# Substitutions in a minibinder against an IrrE N-terminal-like domain-containing protein

The target is an IrrE N-terminal-like domain-containing protein from Chloroflexota.

Target sequence: MIGLVLEGVMSSLAIEKAKQVHQRHPELSFPLDMEWLANAEGCECLIWPFLEPIKEVKQGHWIGIADGLPRKERRYLIAHALAHHLMHCGNQLSFRDWQKSSRRRQENDADCCAAHILMPEKELDKVVNLPLWEIAQFFGVPEELVRQRMSDFATDSEITRWQTLCEG

Starting binder: SIEEELQRIGEEFAKEYLEETNSDEDYKIWVGPAYKSDGTPVAAIIVLFKESGEVFLLVFKVNN

Computed backbone of the complex, before any changes:
């Protein structure tokens, strides 16, 4: 059995939801202002002073984010919470420490959606030749998410196009 | 204190939830101040039910 297949799977619905966000907001600049975008999408962000181990809470239209997080992590967490909102995945809680679980499909889809919100195909194509850390800096996101966006969450069309660019 | 009152509200919420769902699972409560992105202060309670994974966020306006 191939042992890591279920983590990081591309989701067409997640990608469609992310594209619809960019269609509704065509003049966004990068790195994204995720507090603004989440608000424009009908969520309200709350800044929450240290609650160990909680980094993020999503319930209804509320997105609670721990104060003092690095900007790249905050941007990712807001996008992740917004993705849950768009995918109608119910309530969400993220911890400061790693937390796994039996909800891997829902989290996978939310991460796929968040990656496509933060790093849309059109903008990613412009920087795909750069090292991961430079791409992460351009979008203001963690490097791990860039790696996922360009592998696990990439469409076949994107992978083919990027292979051609790198070979040329 | 306000923190103690928020804690009591969270405990009451958790007990009512467990009674209504006919459950005895453990839960955890966090309370404290929070701020909207525009700086508006609020008070918040987070309740996590450890077995179901259900999370609730209760938000209260803070009077000027």
């Amino acid at each position: 059995m191939i042992g890591l297949v279920l983590e990081g799977v591309m989701s067409s619905l997640a990608i469609e939801k992310a594209k619809q966000v960019h269609q509704r907001h065509p003049e966004l600049s990068f790195p994204l202002d995720m507090e603004w975008l989440a608000n424009a999408e009908g969520c309200e962000c709350l800044i929450w002073p240290f609650l160990e181990p909680i980094k993020e809470v999503k319930q209804g239209h509320w997105i609670g984010i721990a104060d003092g997080l690095p900007r790249k992590e905050r941007r990712y967490l807001i996008a992740h919470a917004l993705a849950h909102h768009l995918m109608h995945c119910g309530n969400q809680l993220s911890f400061r420490d790693w937390q796994k679980s039996s909800r891997r499909r829902q989290e996978n889809d939310a991460d796929c959606c968040a990656a496509h919100i933060l790093m849309p195909e059109k903008e990613l194509d412009k920087v795909v030749n750069l090292p991961l850390w430079e791409i992460a800096q351009f979008f203001g996101v963690p490097e791990e998410l860039v790696r996922q966006r360009m592998s696990d969450f990439a469409t076949d069309s994107e992978i083919t196009r990027w292979q051609t660019l790198c070979e040329g | 204190s306000i923190e103690e009152e928020l804690q009591r509200i969270g405990e009451e919420f958790a007990k009512e939830y467990l009674e209504e769902t006919n459950s005895d699972e453990d839960y955890k409560i966090w309370v404290g101040p929070a701020y909207k992105s525009d700086g508006t202060p609020v008070a918040a309670i987070i309740v996590l039910f450890k077995e179901s994974g259900e999370v609730f966020l209760l938000v209260f306006k803070v009077n000027n």

All structures and binding effects here are computed predictions, not experimental measurements.

## The binder's sheet and target L46, I47 and W62

The first variant is V55K+L57N, in the binder's third strand. The starting design has no reliable pose, so neither old residue has assignable contacts. Given this pair, the binder is predicted to bind worse, and the start remains the incumbent. The variant is also unplaced, so contacts cannot explain the drop.

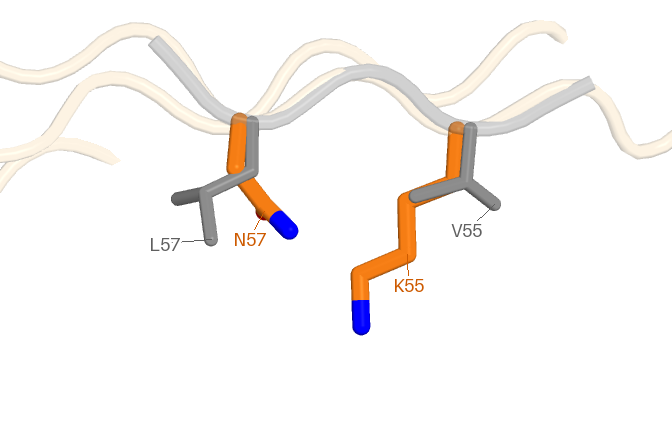
L57N and V55K, with the old binder overlaid on the new pose, old side chains gray and new ones orange; target residues, blue elsewhere, are too distant to appear. Throughout, dashed lines are the polar contacts of just the one model drawn; the text counts only contacts that most of the models share.

T21K+Y35H+V42Y+N63E changes the helix, the first two strands and a loop, again without known contacts. Predicted binding verdict: improved, making this the incumbent. A pose emerges in which binder H35 lies against target I47 and shares a backbone hydrogen bond with it, as paired strands do. Binder Y42 covers target L46 and W62, a hydrophobic patch suited to an aromatic ring. Binder K21 and E63 make no lasting contact, so the strand substitutions are the likelier contributors, though none is isolated.

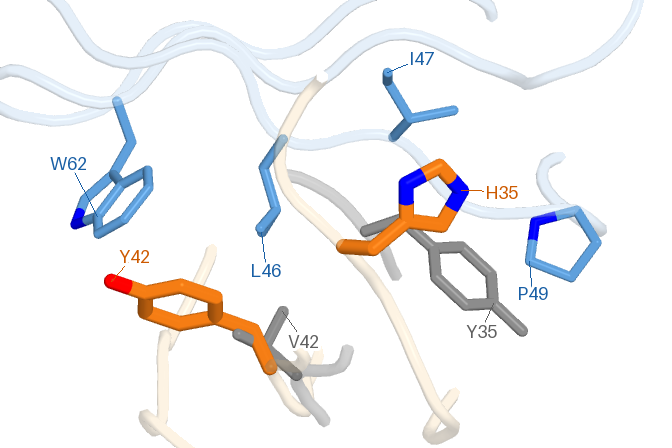
Y35H and V42Y with target L46, I47, P49 and W62.

K36Y+V59F replaces a lysine salt-bridged to target E44 and a valine resting on target L46 and W62. In this variant, predicted binding is far weaker than in the incumbent. No dependable pose remains; losing the charge pair, crowding the patch with phenylalanine, or both could be responsible.

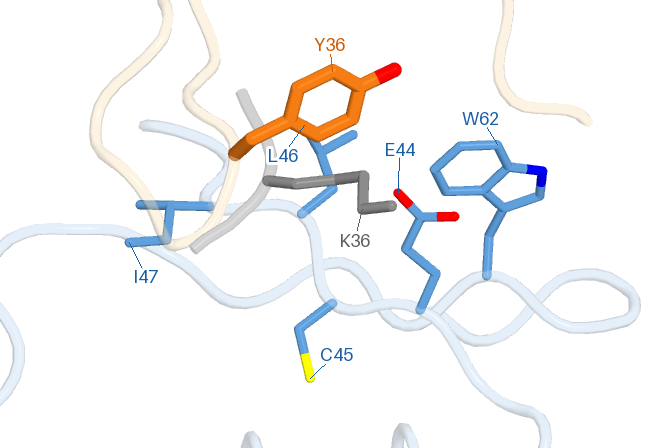
K36Y with target E44, C45, L46, I47 and W62.

H35Y+E54A+V55E+F56V reverts the histidine paired with target I47 and alters the third strand. There, binder E54 has no steady partner, V55 grazes target I54, V57 and Q59, and binder F56 brushes target Q59. With these substitutions, the binder is expected to bind far worse, and its placement becomes uncertain. Tyrosine may fit position 35 less well, or glutamate at 55 may be costly beside hydrophobic residues.

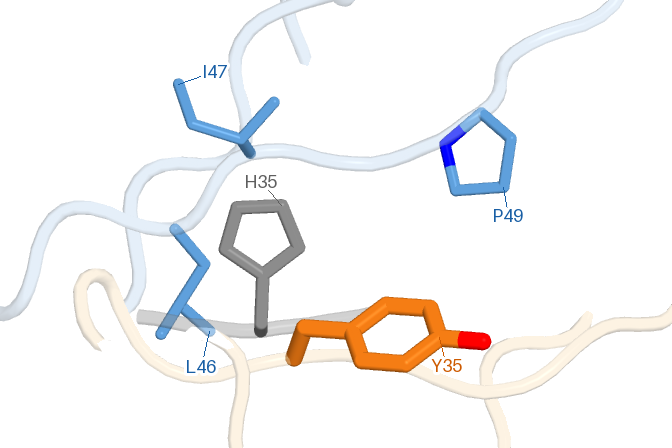
H35Y with target L46, I47 and P49.

## Around target L46, W48 and Q59

A34P+A44G+F56L+L57T changes two alanines, the first against target L46 and the second just reaching it. Binder F56 skims target Q59, while binder L57 sits on target W48, V57 and Q59. Computed binding verdict: worsened, with no trustworthy pose. Proline and glycine often destabilize strands, and threonine offers less hydrophobic surface than leucine, so several causes are plausible.

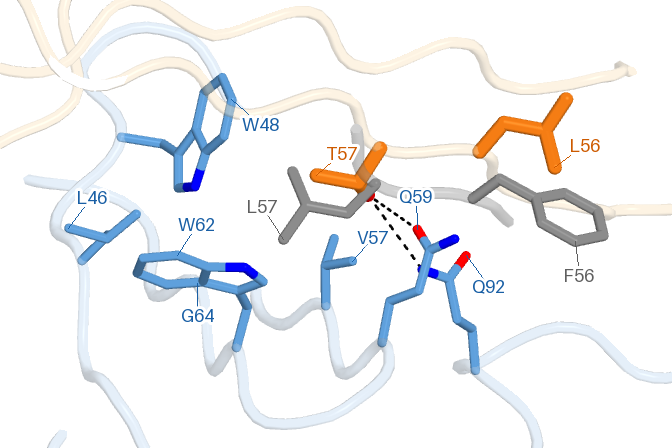
L57T and F56L with target L46, W48, V57, Q59 and W62.

A34L+F56R enlarges the alanine on target L46 and puts a charge where phenylalanine brushes target Q59. This variant's modelled binding is weaker than the incumbent's. Its pose is unresolved, but leucine may be too large for the alanine's space.

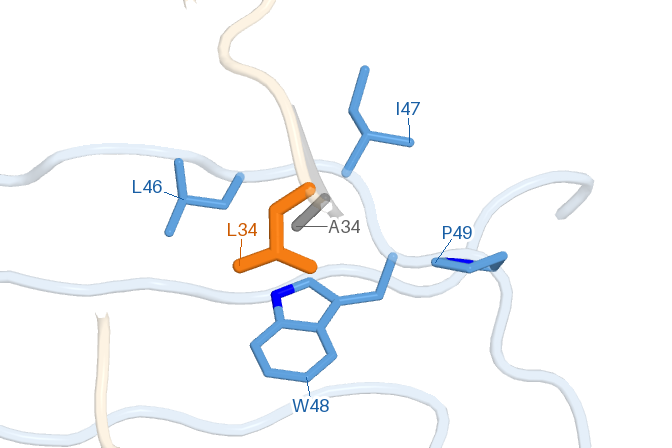
A34L with target L46, I47, W48 and P49.

W30F+A34E+H35R changes three first-strand residues: the tryptophan on target L51 and I54, the alanine on target L46, and the histidine paired with target I47. If the binder receives all three, its predicted binding is much worse. No clear pose survives. Two long, charged side chains may disrupt the strand pairing, and the effect of W30F cannot be separated from theirs.

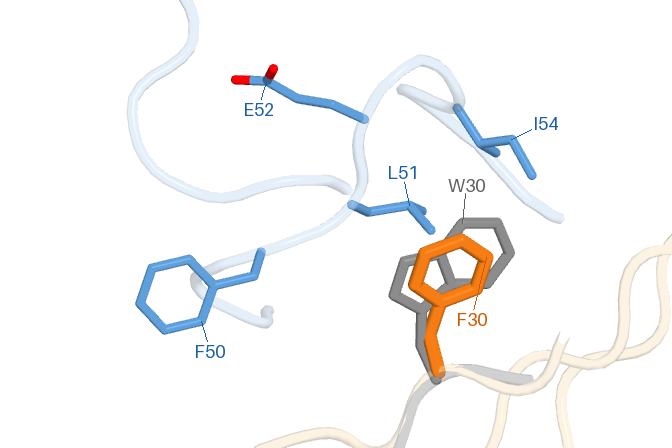
W30F, overlaid on the earlier pose, with target F50, L51, E52 and I54.

P33M+A34F+V55I+V59P alters two light contacts, binder P33 near target W48 and P49 and binder V55 near target I54, V57 and Q59. It also replaces the alanine on target L46 and the valine on target L46 and W62. Predicted verdict: greatly worsened. The binder cannot be placed reliably; bulk at position 34 is one suspect among four.

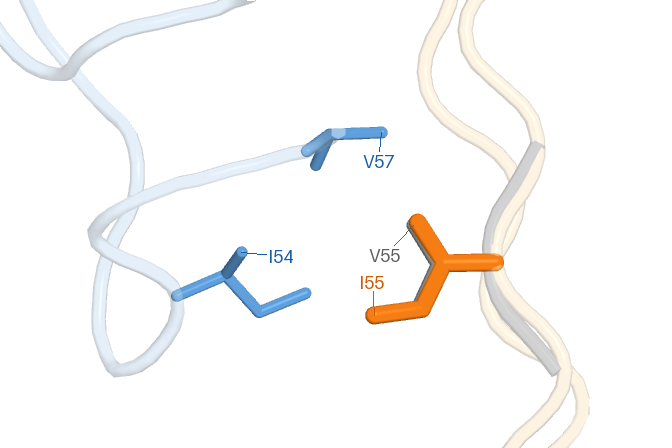
V55I, overlaid on the earlier pose, with target I54 and V57.

A34L+V59A enlarges one residue touching target L46 and shrinks another that also touches target W62. Here, computed binding is far weaker than in the incumbent, and the pose is uncertain. Extra volume at one site apparently does not replace volume removed at the other.

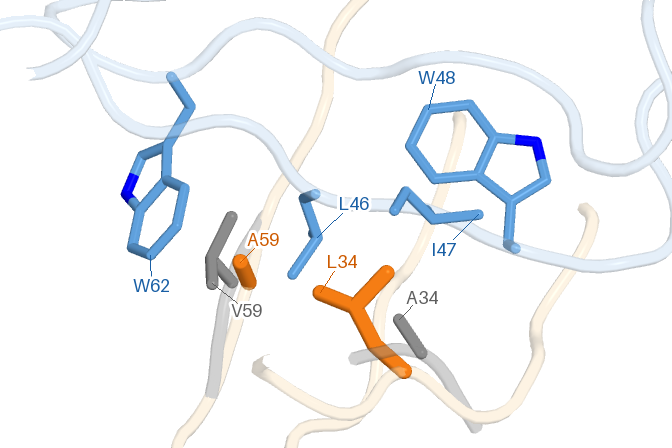
A34L and V59A, overlaid on the earlier pose, with target L46, I47, W48 and W62.

A34L+S37Y combines the same substitution over target L46 with one at a loop serine that lightly touches target E35, C45 and I47. So changed, the binder is predicted to bind far worse, again without a settled pose. All three A34L variants lose, which suggests limited room there, although leucine is never tried alone.

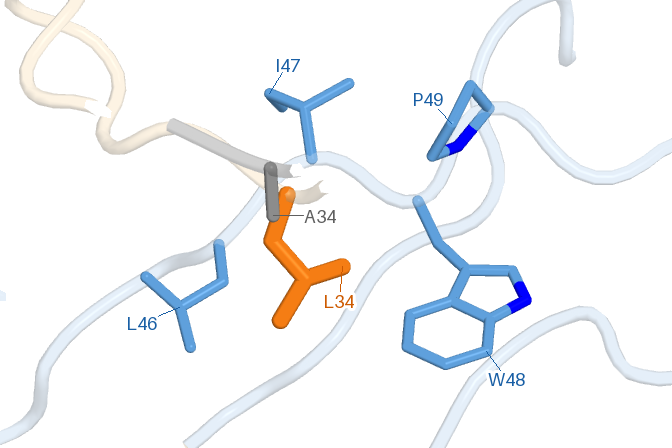
A34L beside target L46, I47, W48 and P49.

E54A+F56L replaces a glutamate with no stable target contact and the phenylalanine grazing target Q59. Modelled binding verdict: worsened. The pose becomes unreliable, which such sparse contacts do not explain.

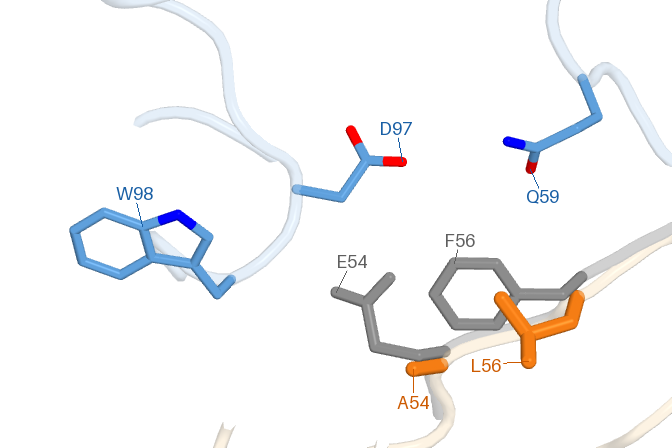
E54A and F56L, overlaid on the earlier pose, with target Q59, D97 and W98.

## The target loop from F50 to I54

W30A+V31H removes the tryptophan lying on target L51 and I54 and changes its neighbor, which has no steady contact. In this variant, predicted binding is stronger than in the incumbent, so both substitutions carry forward. Binder A30 now meets target F50, which binder H31 just brushes. Binder I46 gains target F50 and P53, and binder L48 also reaches that proline. Removing the large indole may let the sheet settle closer to the loop, though H31 could contribute.

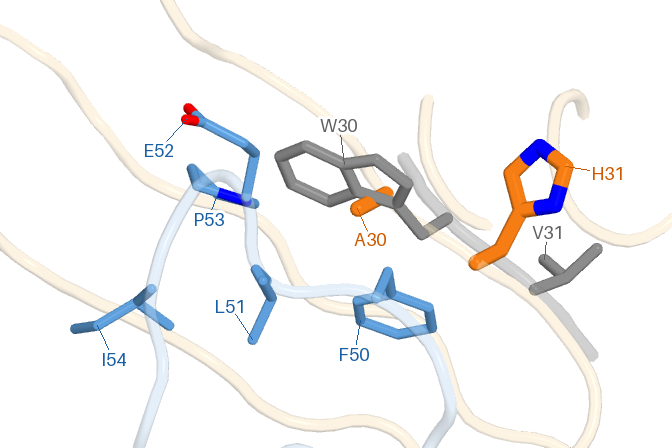
W30A and V31H with target F50, L51, E52, P53 and I54.

L48R changes only that second-strand leucine on target P53. Given this substitution, the binder is predicted to bind far better, and it becomes the incumbent. Binder R48 forms a salt bridge with target E52 while lying along target P53 and I54. Arginine probably suits this mixed surface because its aliphatic stem packs while its tip pairs with the acid. Nearby contacts shift too: binder A30 and I46 gain target E52, and binder A44 gains target F50. Binder P33 loses its packing against target P49, and binder I46 leaves target P53 and I54.

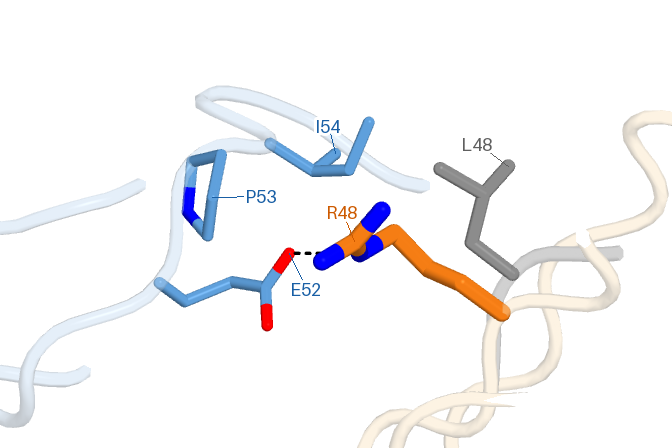
L48R with target E52, P53 and I54.

## The third strand and target V57, Q59 and W62

A34V+S37D+L57V changes the alanine now on target L46 and W48, the serine now hydrogen-bonded to target E35, and the leucine against target V57 and Q59, which also makes a backbone hydrogen bond with the latter. Predicted binding verdict: sharply worsened, with no credible pose. Aspartate may repel target E35, while valine may be too bulky at 34 and too short at 57.

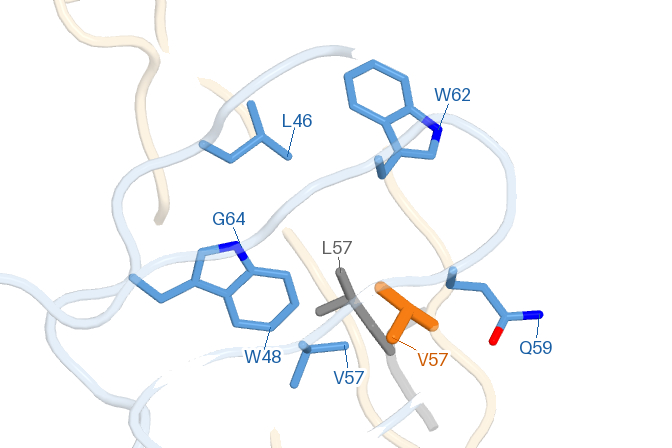
L57V with target L46, W48, V57, Q59 and W62.

K21I+P33F+I46V+L57A replaces a helix lysine without steady contacts and a proline skimming target W48, P49 and F50. It also trims the isoleucine on target W48, F50 and E52 and the leucine on target V57 and Q59. This variant's expected binding is far weaker than the incumbent's. Its placement is unclear, but shortening two packing residues could leave gaps.

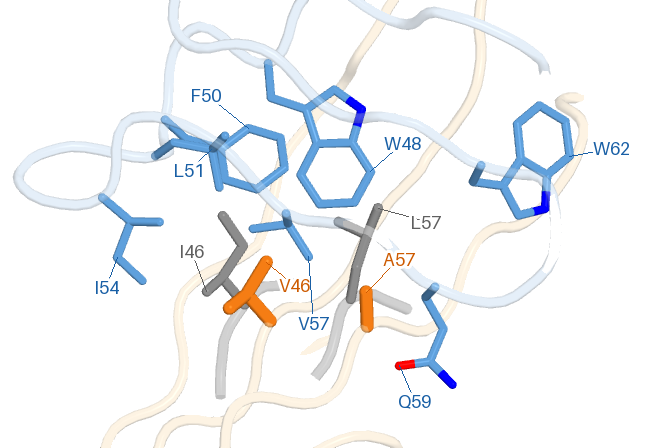
L57A and I46V with target W48, F50, V57 and Q59.

K50I+V55A+V59P changes a loop lysine with no lasting contact, a valine on target V57, and the valine on target L46 and W62. With these three, the binder is expected to bind better, and all are kept. Binder I50 still has no steady partner, and A55 only grazes target I54, V57 and Q59. Binder P59 retains target W62. These thinner contacts do not explain the gain. V59P also appears in an earlier losing variant, a reminder that a group's result need not apply to each member.

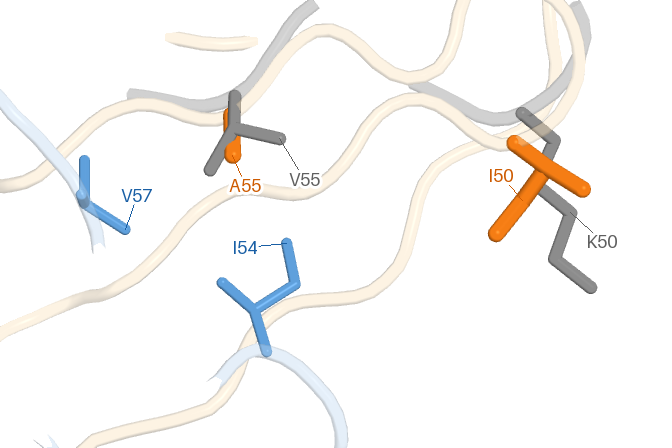
V55A and K50I with target I54 and V57.

## The interface as a whole

The best design carries T21K+W30A+V31H+Y35H+V42Y+L48R+K50I+V55A+V59P+N63E and is predicted to bind far better than the start, with a confidently modelled interface.

Final binder: SIEEELQRIGEEFAKEYLEEKNSDEDYKIAHGPAHKSDGTPYAAIIVRFIESGEAFLLPFKVEN

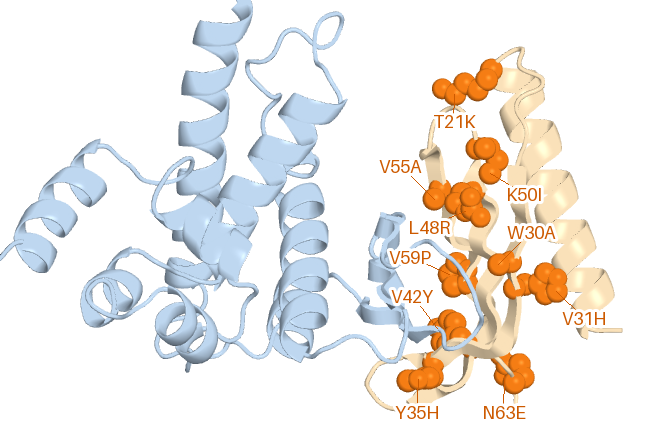
The final complex, with the target pale blue, the binder pale orange and side chains that differ from the start as orange spheres.

The predictions favor a binder sheet that pairs with target I47 through H35 and covers the neighboring hydrophobic surface. That means a small A34 against target L46 and W48, an aromatic Y42 over target L46 and W62, and a compact P59 on that tryptophan. Full-sized aliphatic residues fill out the face: binder I46 on target W48, F50 and E52, and binder L57 on target L46, V57 and Q59. Binder F56 also rests on target Q59, while alanines at binder 30 and 44 accommodate target F50.

Polar partners complete the site. The best supported is binder R48 with target E52. Binder K36 pairs with target E44, binder S37 hydrogen-bonds to target E35, and target R103 takes a salt bridge from binder E54 and a backbone hydrogen bond from binder S52.

The predictions argue against enlarging binder position 34, shortening 57, replacing H35, or giving up the polar partners at 36, 37 and 54, though each of these cautions rests on combined substitutions.